# Varying a nanobody against the phage P4 primase helicase domain

The target is the SF3 helicase domain of the putative P4-specific DNA primase from Enterobacteria phage P4.

Target sequence: EKRDVILAALFMVLANRYDWQLFLEVTGPGGSGKSIMAEIATLLAGEDNATSATIETLESPRERAALTGFSLIRLPDQEKWSGDGAGLKAITGGDAVSVDPKYRDAYSTHIPAVILAVNNNPMRFTDRSGGVSRRRVIIHFPEQIAPQERDPQL

Starting nanobody, numbered sequentially along its chain: QVQLVESGGGLVQPGGSLRLSCAASGFIFSDDLMIWVRQAPGKGPEWIAYIYGSIARVRDDSTKGRFTISRDNAKNTLYLQMTSLKPEDTALYYCARIPLDGNLGLYRGPGTQVTVSS

Folding the sequences together gives this model.
Amino acid sequence: EKRDVILAALFMVLANRYDWQLFLEVTGPGGSGKSIMAEIATLLAGEDNATSATIETLESPRERAALTGFSLIRLPDQEKWSGDGAGLKAITGGDAVSVDPKYRDAYSTHIPAVILAVNNNPMRFTDRSGGVSRRRVIIHFPEQIAPQERDPQL
Amino acid sequence: QVQLVESGGGLVQPGGSLRLSCAASGFIFSDDLMIWVRQAPGKGPEWIAYIYGSIARVRDDSTKGRFTISRDNAKNTLYLQMTSLKPEDTALYYCARIPLDGNLGLYRGPGTQVTVSS
């Protein structure tokens, strides 16, 4: 069961299935499978096709303009953030969003990327509409992996 | 203990062919996700091909139909057949194993160098 969810999430990244209208969140303590999951996702997307951002970046038309060229967006350590996640919902839902790049005219575009949040604990959203919960897939890795069992570097 | 050992690399002229092997031990080979990855100097890693169960895929945008992945479960060996090699294929090639039978892991071998040069 957890195996199937992990495999589906990895396939989503590999095939760039942003059209599934879901975002992924991996949780667990430091040194757990969540870090490994993020490493594998980056490998499958291709390092040049992946970037890291904050959830505030997704909410900002100015800042999210830089994300339009990537197929994987990682959001590390966002569990302290609070808000309704309107930008995250719009991007994940396949809506066009405004982008406002510096020194150029603003425009609307899709950001066709799989979003992967990596947190110790699940993010808390103020959204009460269900828009976040129906888009969010959480994969929890409760066990720390001993250092000698981890690939020292990929 | 899981071990992955790649072989078959070397120096080859443009247009040449190589067959890379990845010998695996310490696990049941047929049920894991296995991936060929390459890393050119100064660049990040790039997946080339994967195999999981009966499903295999080669990344067409970077290999343009020149590479083939296969495996021999009896020998616990994964293969990457490369043809029509070009200088941009120069990289360290390694195999990676992603077990799906419990805790998630990522294991890789030390790699085999492929150098395509006149």

All structures and binding effects here come from computation, not experiment.

## Trial 1: I98F

The binder's I98, in CDR3, rests against target I40. What does phenylalanine do in its place?

Prediction: The variant is a far poorer predicted binder than the start, which remains the working design. It cannot be placed reliably on the target, so its contacts are unknown. A rigid ring probably fits badly where isoleucine meets the helix.

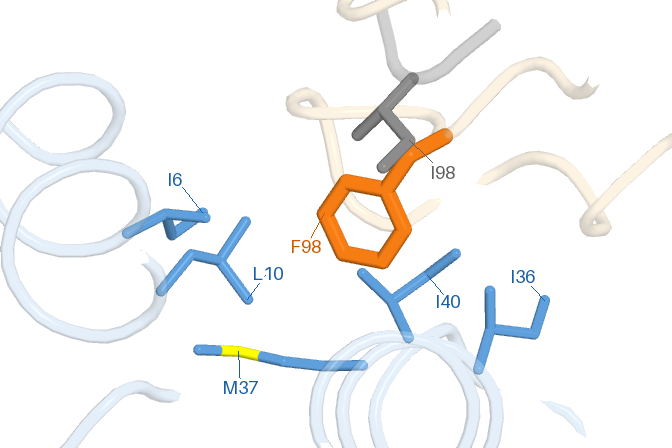
I98F, with the old side chain in gray, the new one in orange, and target I6, L10, I36, M37 and I40 in blue. Dashes in these pictures mark polar contacts in a single prediction; the discussion ignores those that don't recur across predictions.

## Trial 2: L100Q

Also in CDR3, L100 lies against target R3. How does polar glutamine compare?

Prediction: This is a far poorer predicted binder, with no dependable pose. Glutamine could in principle hydrogen-bond to arginine, but the site seems to prefer a nonpolar side chain.

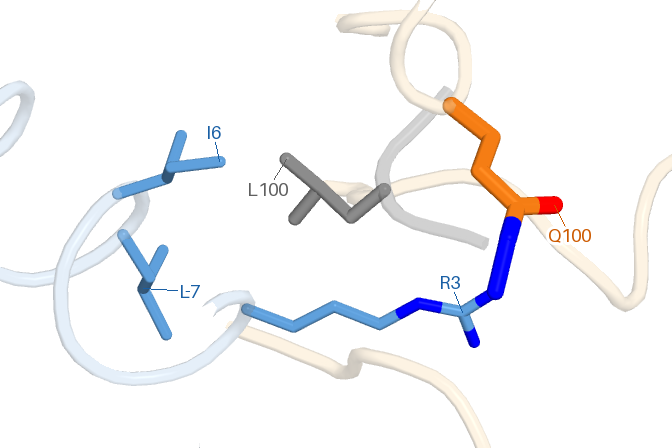
L100Q beside target R3, I6 and L7.

## Trial 3: L100I+G102R

Binder L100 touches target R3, while nearby G102 has no consistent partner. What happens with isoleucine and arginine at these positions?

Prediction: The pair makes a better predicted binder and becomes the working design. I100 reaches target R3, I6 and L7, and binder D101 gains a salt bridge to R3. R102 makes no lasting contact. Isoleucine's shape may suit this helix, though neither mutation is tested alone.

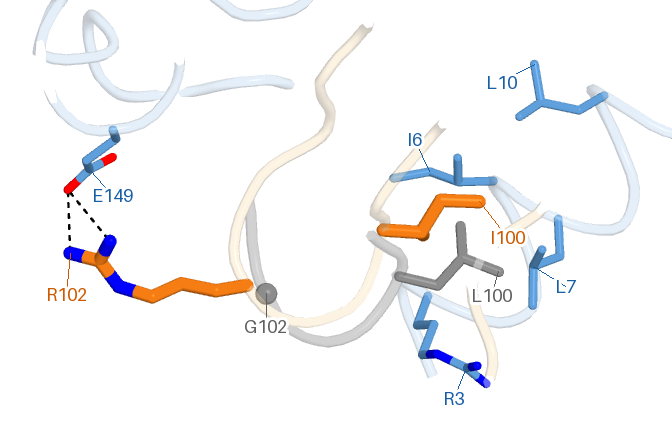
L100I+G102R with target R3, I6, L7, L10 and E149.

## Trial 4: Y52W

In CDR2, Y52 sits against target L7. What comes of enlarging it to tryptophan?

Prediction: Tryptophan gives a poorer predicted binder. W52 still touches L7. Elsewhere, binder R108 gains a backbone hydrogen bond to target Q153, while binder Y107 loses one to the backbone of target E149. The larger ring finds no additional partner, but the contacts give no clear cause for the decline.

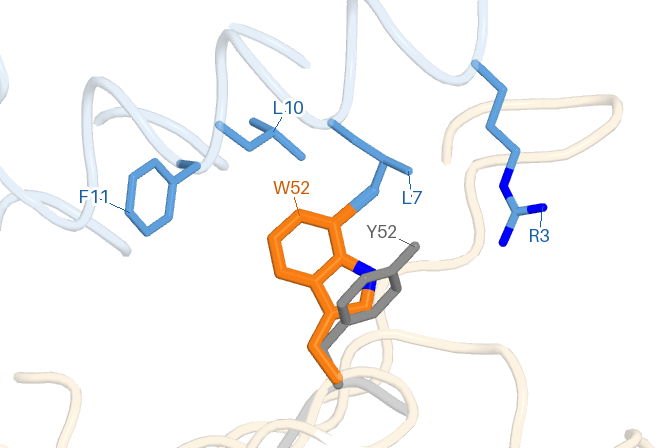
Y52W near target R3, L7, L10 and F11.

## Trial 5: Y52V+R102K

Binder Y52 leans on target L7, and R102 has no regular contact. How do valine and lysine fare in their places?

Prediction: Predicted binding is essentially unchanged, and the working design stays. V52 only grazes target R3 and L7, and K102 remains free. Binder Q1 and V2 pick up target L154 and P152, while binder P45 loses target E47. The gains might offset weaker packing at position 52.

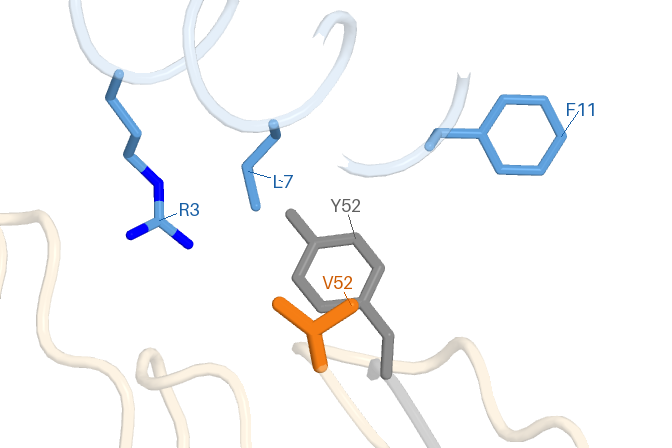
Y52V with target R3, L7 and F11.

## Trial 6: I28T

I28, in CDR1, has no sustained contact with the target. Does a polar threonine matter here?

Prediction: The result is a comparable predicted binder and is not kept. T28 also stays off the target, which probably explains the tolerance. Binder Y107 and R108 gain contacts with target L154 as Y107 loses its hydrogen bond to target E149.

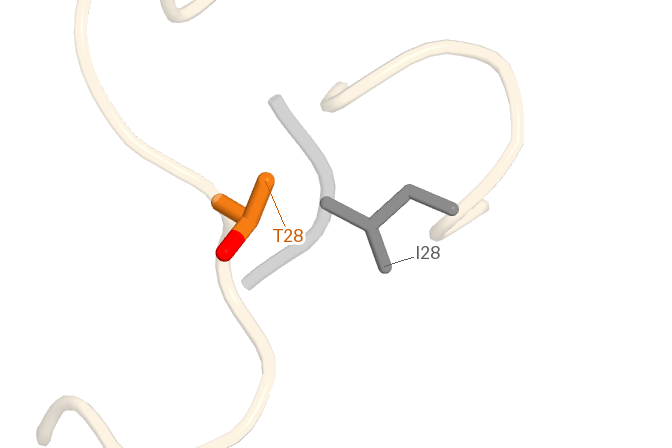
I28T, with no target residue close enough to draw.

## Trial 7: Y50N+I98W

Y50 in CDR2 covers target F11 and L14, and I98 meets target I40. What if the first becomes asparagine and the second tryptophan?

Prediction: Together they make a far poorer predicted binder whose placement is uncertain. Asparagine may give up hydrophobic packing, and tryptophan may fit as badly as phenylalanine seems to. Their effects cannot be separated.

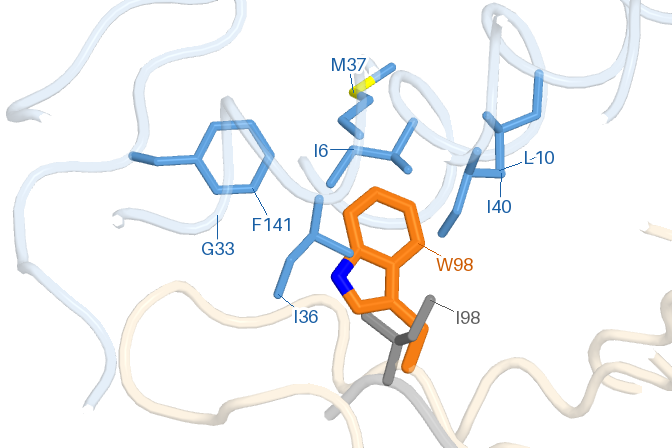
I98W, with the old binder laid onto the new pose, among target I6, L10, G33, I36, M37, I40 and F141.

## Trial 8: I100L+R102Y

Binder I100 contacts target R3, I6 and L7, while R102 has no fixed partner. What does restoring leucine do alongside a tyrosine at 102?

Prediction: A poorer predicted binder results, and the pose moves. L100 retains only L7, while Y102 reaches target K2 and P142 and binder Y52 meets target R3. Binder D101 loses its salt bridge, L104 its contact with target I36, and Y107 its hydrogen bond to target E149. This fits a preference for isoleucine at 100, although tyrosine could also be displacing the loop.

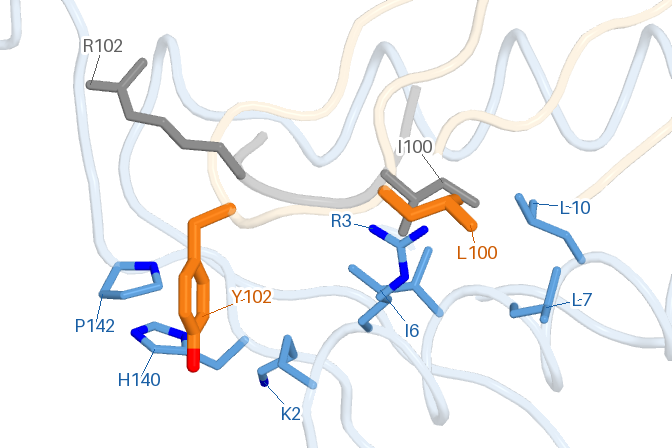
I100L+R102Y with target K2, R3, I6, L7, L10, H140 and P142.

## Trial 9: P99S

Binder P99 lies between the two CDR3 isoleucines without steadily touching the target. What follows from changing it to serine?

Prediction: Serine yields a better predicted binder and joins the working design. S99 has no steady partner either, so direct contacts do not explain the gain. Removing proline's backbone constraint may let its neighbors settle more comfortably.

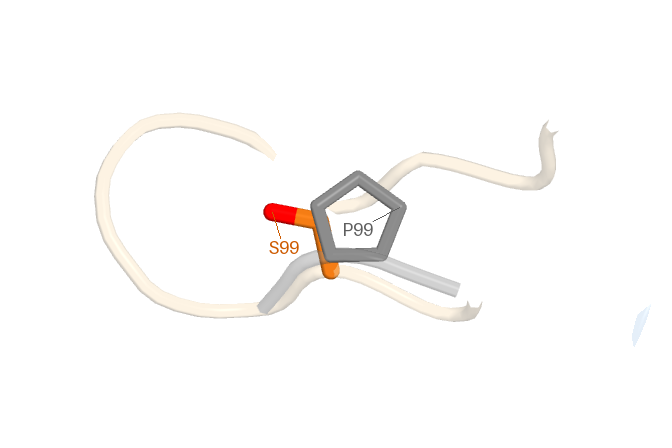
P99S, with no target residue near enough to show.

## Trial 10: G105S

G105 in CDR3 brushes target I36 and I40. What does adding a small side chain do?

Prediction: It leaves predicted binding about level and is not carried forward. S105 brushes the same two residues, suggesting that serine fits but adds little against these nonpolar side chains.

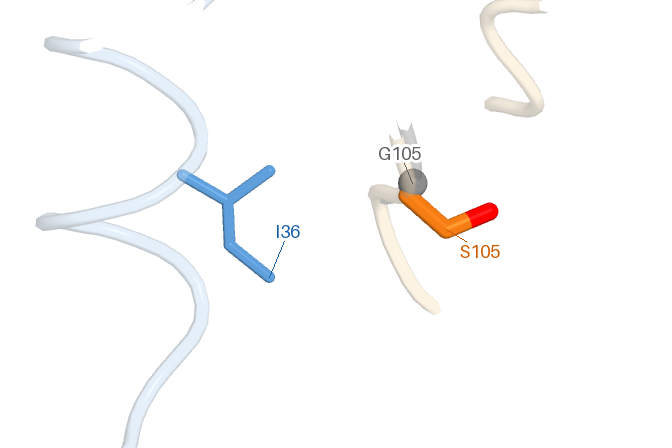
G105S next to target I36.

## Trial 11: I28T

Binder I28 still lacks a regular target contact. How does threonine behave now that S99 is present?

Prediction: Again the variant is a similar predicted binder, and I28 stays. T28 remains unengaged. Binder Y107 gains target P152 and binder R108 hydrogen-bonds to target Q153, while binder Y52 loses a hydrogen bond to target R3, apparently with little net effect.

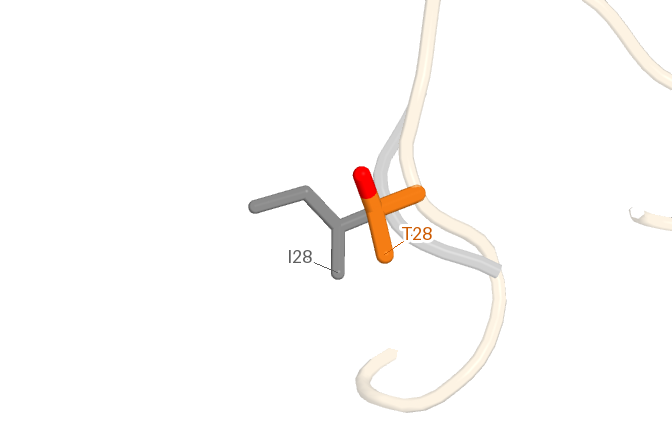
I28T, with no target residue within drawing range.

## Trial 12: D31Y

D31 in CDR1 only skims target R3. What if an aromatic ring replaces its negative charge?

Prediction: Predicted binding hardly moves, so the working design stands. Y31 skims R3 too, and the position is probably too peripheral for this change in chemistry to count.

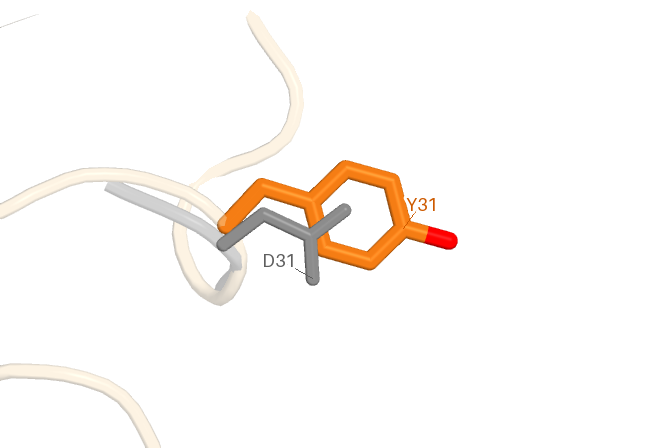
D31Y, with no target residue close enough to appear.

## Trial 13: R59N+L106V

R59 in CDR2 has no stable contact, whereas L106 in CDR3 nestles against target I40, L43 and L154. How does shortening both play out?

Prediction: The double mutant is a far poorer predicted binder, without a trustworthy pose. Valine may be too short to span leucine's hydrophobic partners, although R59N could contribute.

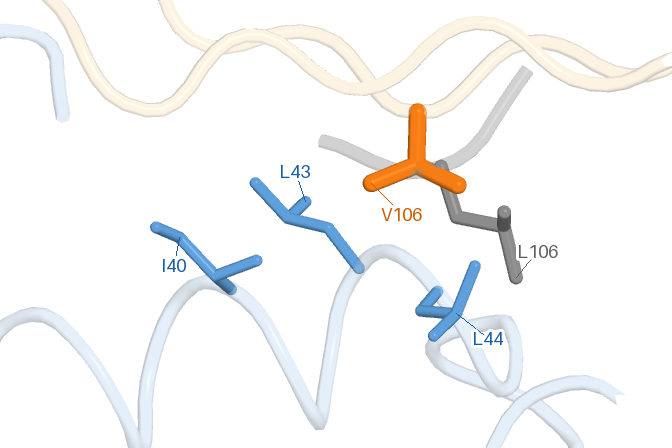
L106V, with the old binder laid onto the new pose, near target I40, L43 and L44.

## Trial 14: I98L

Binder I98 presses on target I40. How does its isomer, leucine, compare?

Prediction: Even this swap produces a far poorer predicted binder with no reliable placement. Leucine matches isoleucine in size and is similarly hydrophobic, so shape is the likely issue. Isoleucine branches next to the backbone, unlike leucine, phenylalanine or tryptophan.

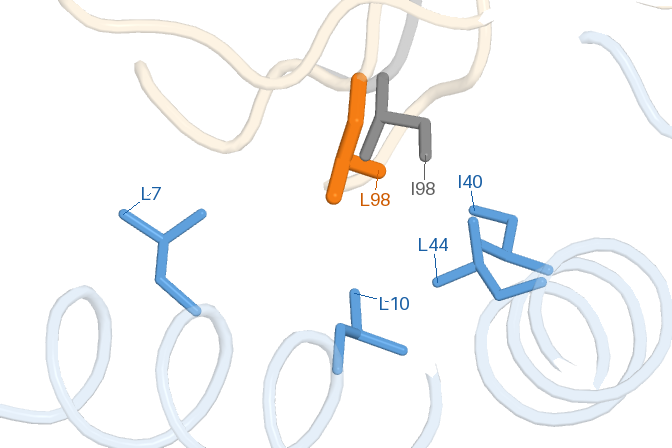
I98L among target L7, L10, I40 and L44.

## Trial 15: D101R

D101 in CDR3 forms a salt bridge with target R3. What does reversing its charge do?

Prediction: The variant is about as good a predicted binder, and it is not adopted. R101 makes only glancing contact with R3, and binder Y52 loses its hydrogen bond to that residue. Binder Q1, V2 and G26 gain target Q153, D151 and L154, respectively. Either the salt bridge contributes little or these contacts compensate.

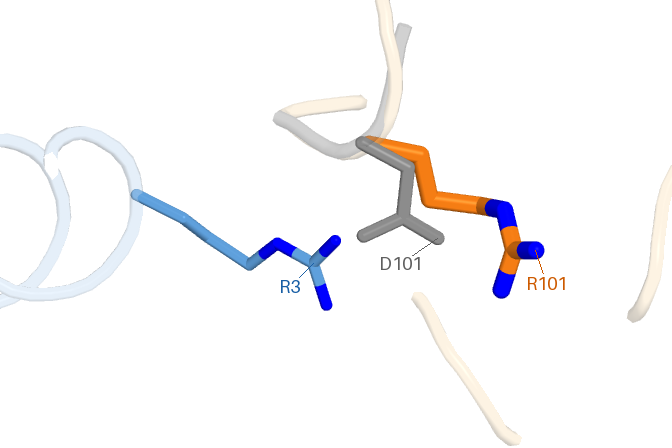
D101R beside target R3.

## Trial 16: G105F+L106N

Binder G105 lightly touches target I36 and I40, and L106 sits against target I40, L43 and L154. What happens with phenylalanine and asparagine here?

Prediction: This combination is a far poorer predicted binder, and its pose is unresolved. Asparagine puts a polar group among hydrophobic partners, while phenylalanine may crowd the loop. Either could be responsible.

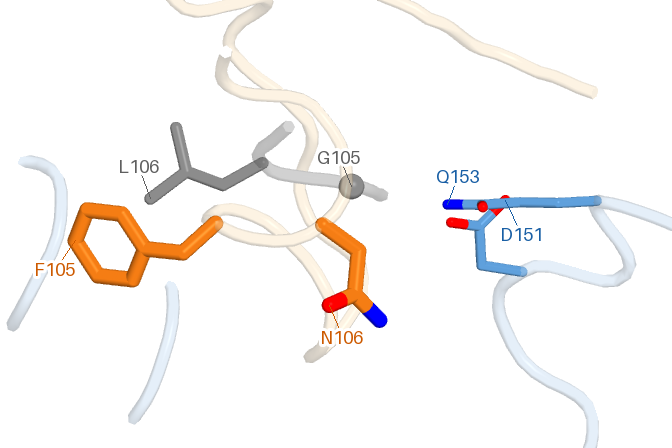
G105F+L106N, with the old binder laid onto the new pose, near target D151 and Q153.

## Trial 17: Y52F

In the working design, Y52 contacts target L7 and hydrogen-bonds to target R3. What is the effect of removing its hydroxyl?

Prediction: Phenylalanine makes a poorer predicted binder. F52 touches target L7 and F11 but lacks the hydrogen bond. Binder D31 gains a salt bridge to R3, and binder V2 and F27 meet target Q153. A ring here may sit best with a hydroxyl, but the bond alone cannot explain the result, since other variants do without it at no evident cost.

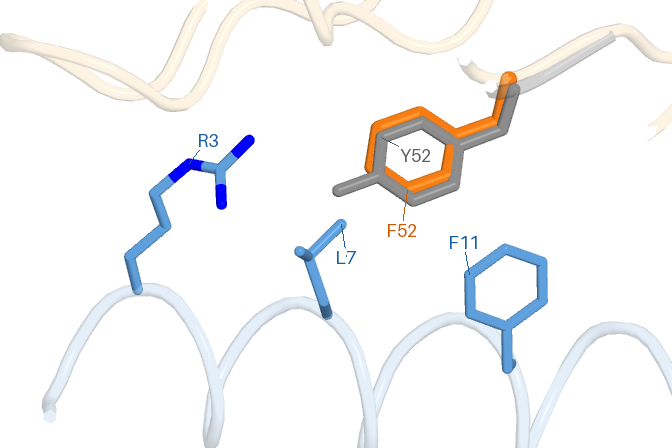
Y52F with target R3, L7 and F11.

## Trial 18: R59M

Binder R59 has no persistent partner on the target. What does an uncharged, flexible methionine do there?

Prediction: The variant is a slightly better predicted binder and becomes the working design. M59 rests on target L14, and the pose shifts. Binder L33 gains target F11 and L14, and binder D32 forms a salt bridge with target R3. In the framework, V37, P45 and W47 lose target L43, E47 and L14, respectively. Methionine probably suits this nonpolar patch better than arginine, with the lost contacts perhaps limiting the gain.

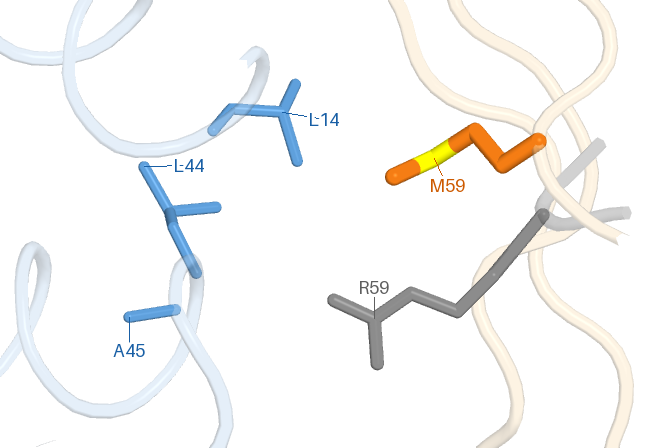
R59M near target L14, L44 and A45.

## The final design: R59M+P99S+L100I+G102R

The best design in the series is a far better predicted binder than the start, with moderate confidence in its modelled interface.

Final sequence: QVQLVESGGGLVQPGGSLRLSCAASGFIFSDDLMIWVRQAPGKGPEWIAYIYGSIARVMDDSTKGRFTISRDNAKNTLYLQMTSLKPEDTALYYCARISIDRNLGLYRGPGTQVTVSS

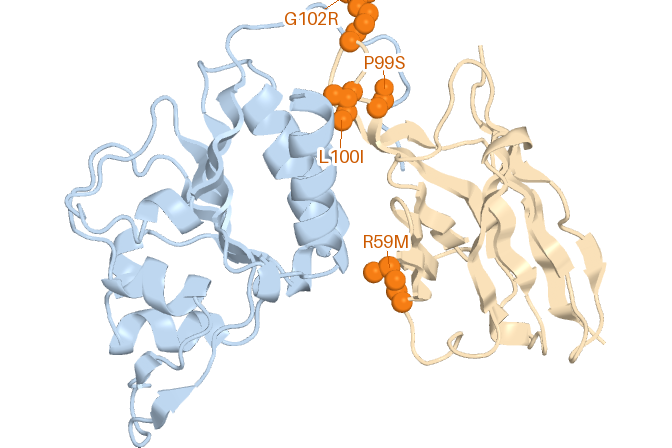
The final complex, with the target in pale blue, the binder in pale orange and side chains that differ from the start as orange spheres.

## What this target wants from a binder

The predictions favor closely fitted aliphatic side chains in CDR3. In the final model, binder I98 meets target L7 and L10, I100 meets R3, I6 and L7, L104 covers I36, M37, I40 and F141, and L106 touches L154. Isoleucine at 98 has the clearest support. The evidence for I100 and L106 rests largely on paired mutations, and L104 is never varied. Serine is favored over proline at 99.

Around that core, binder L33, Y50 and M59 offer hydrophobic surface to the patch formed by target F11 and L14, while binder W47 lies on target L43, L44 and L154. At binder position 52, beside target L7, A8 and F11, tyrosine is the favored aromatic, though valine is tolerated alongside R102K.

The predictions argue against leucine or large rings at binder position 98, glutamine at 100 and, less certainly, short or polar residues at 106. The mutations tried at 28, 31 and 101 make little difference, suggesting that nonpolar fit against the target's helices matters more than charge pairing with its R3.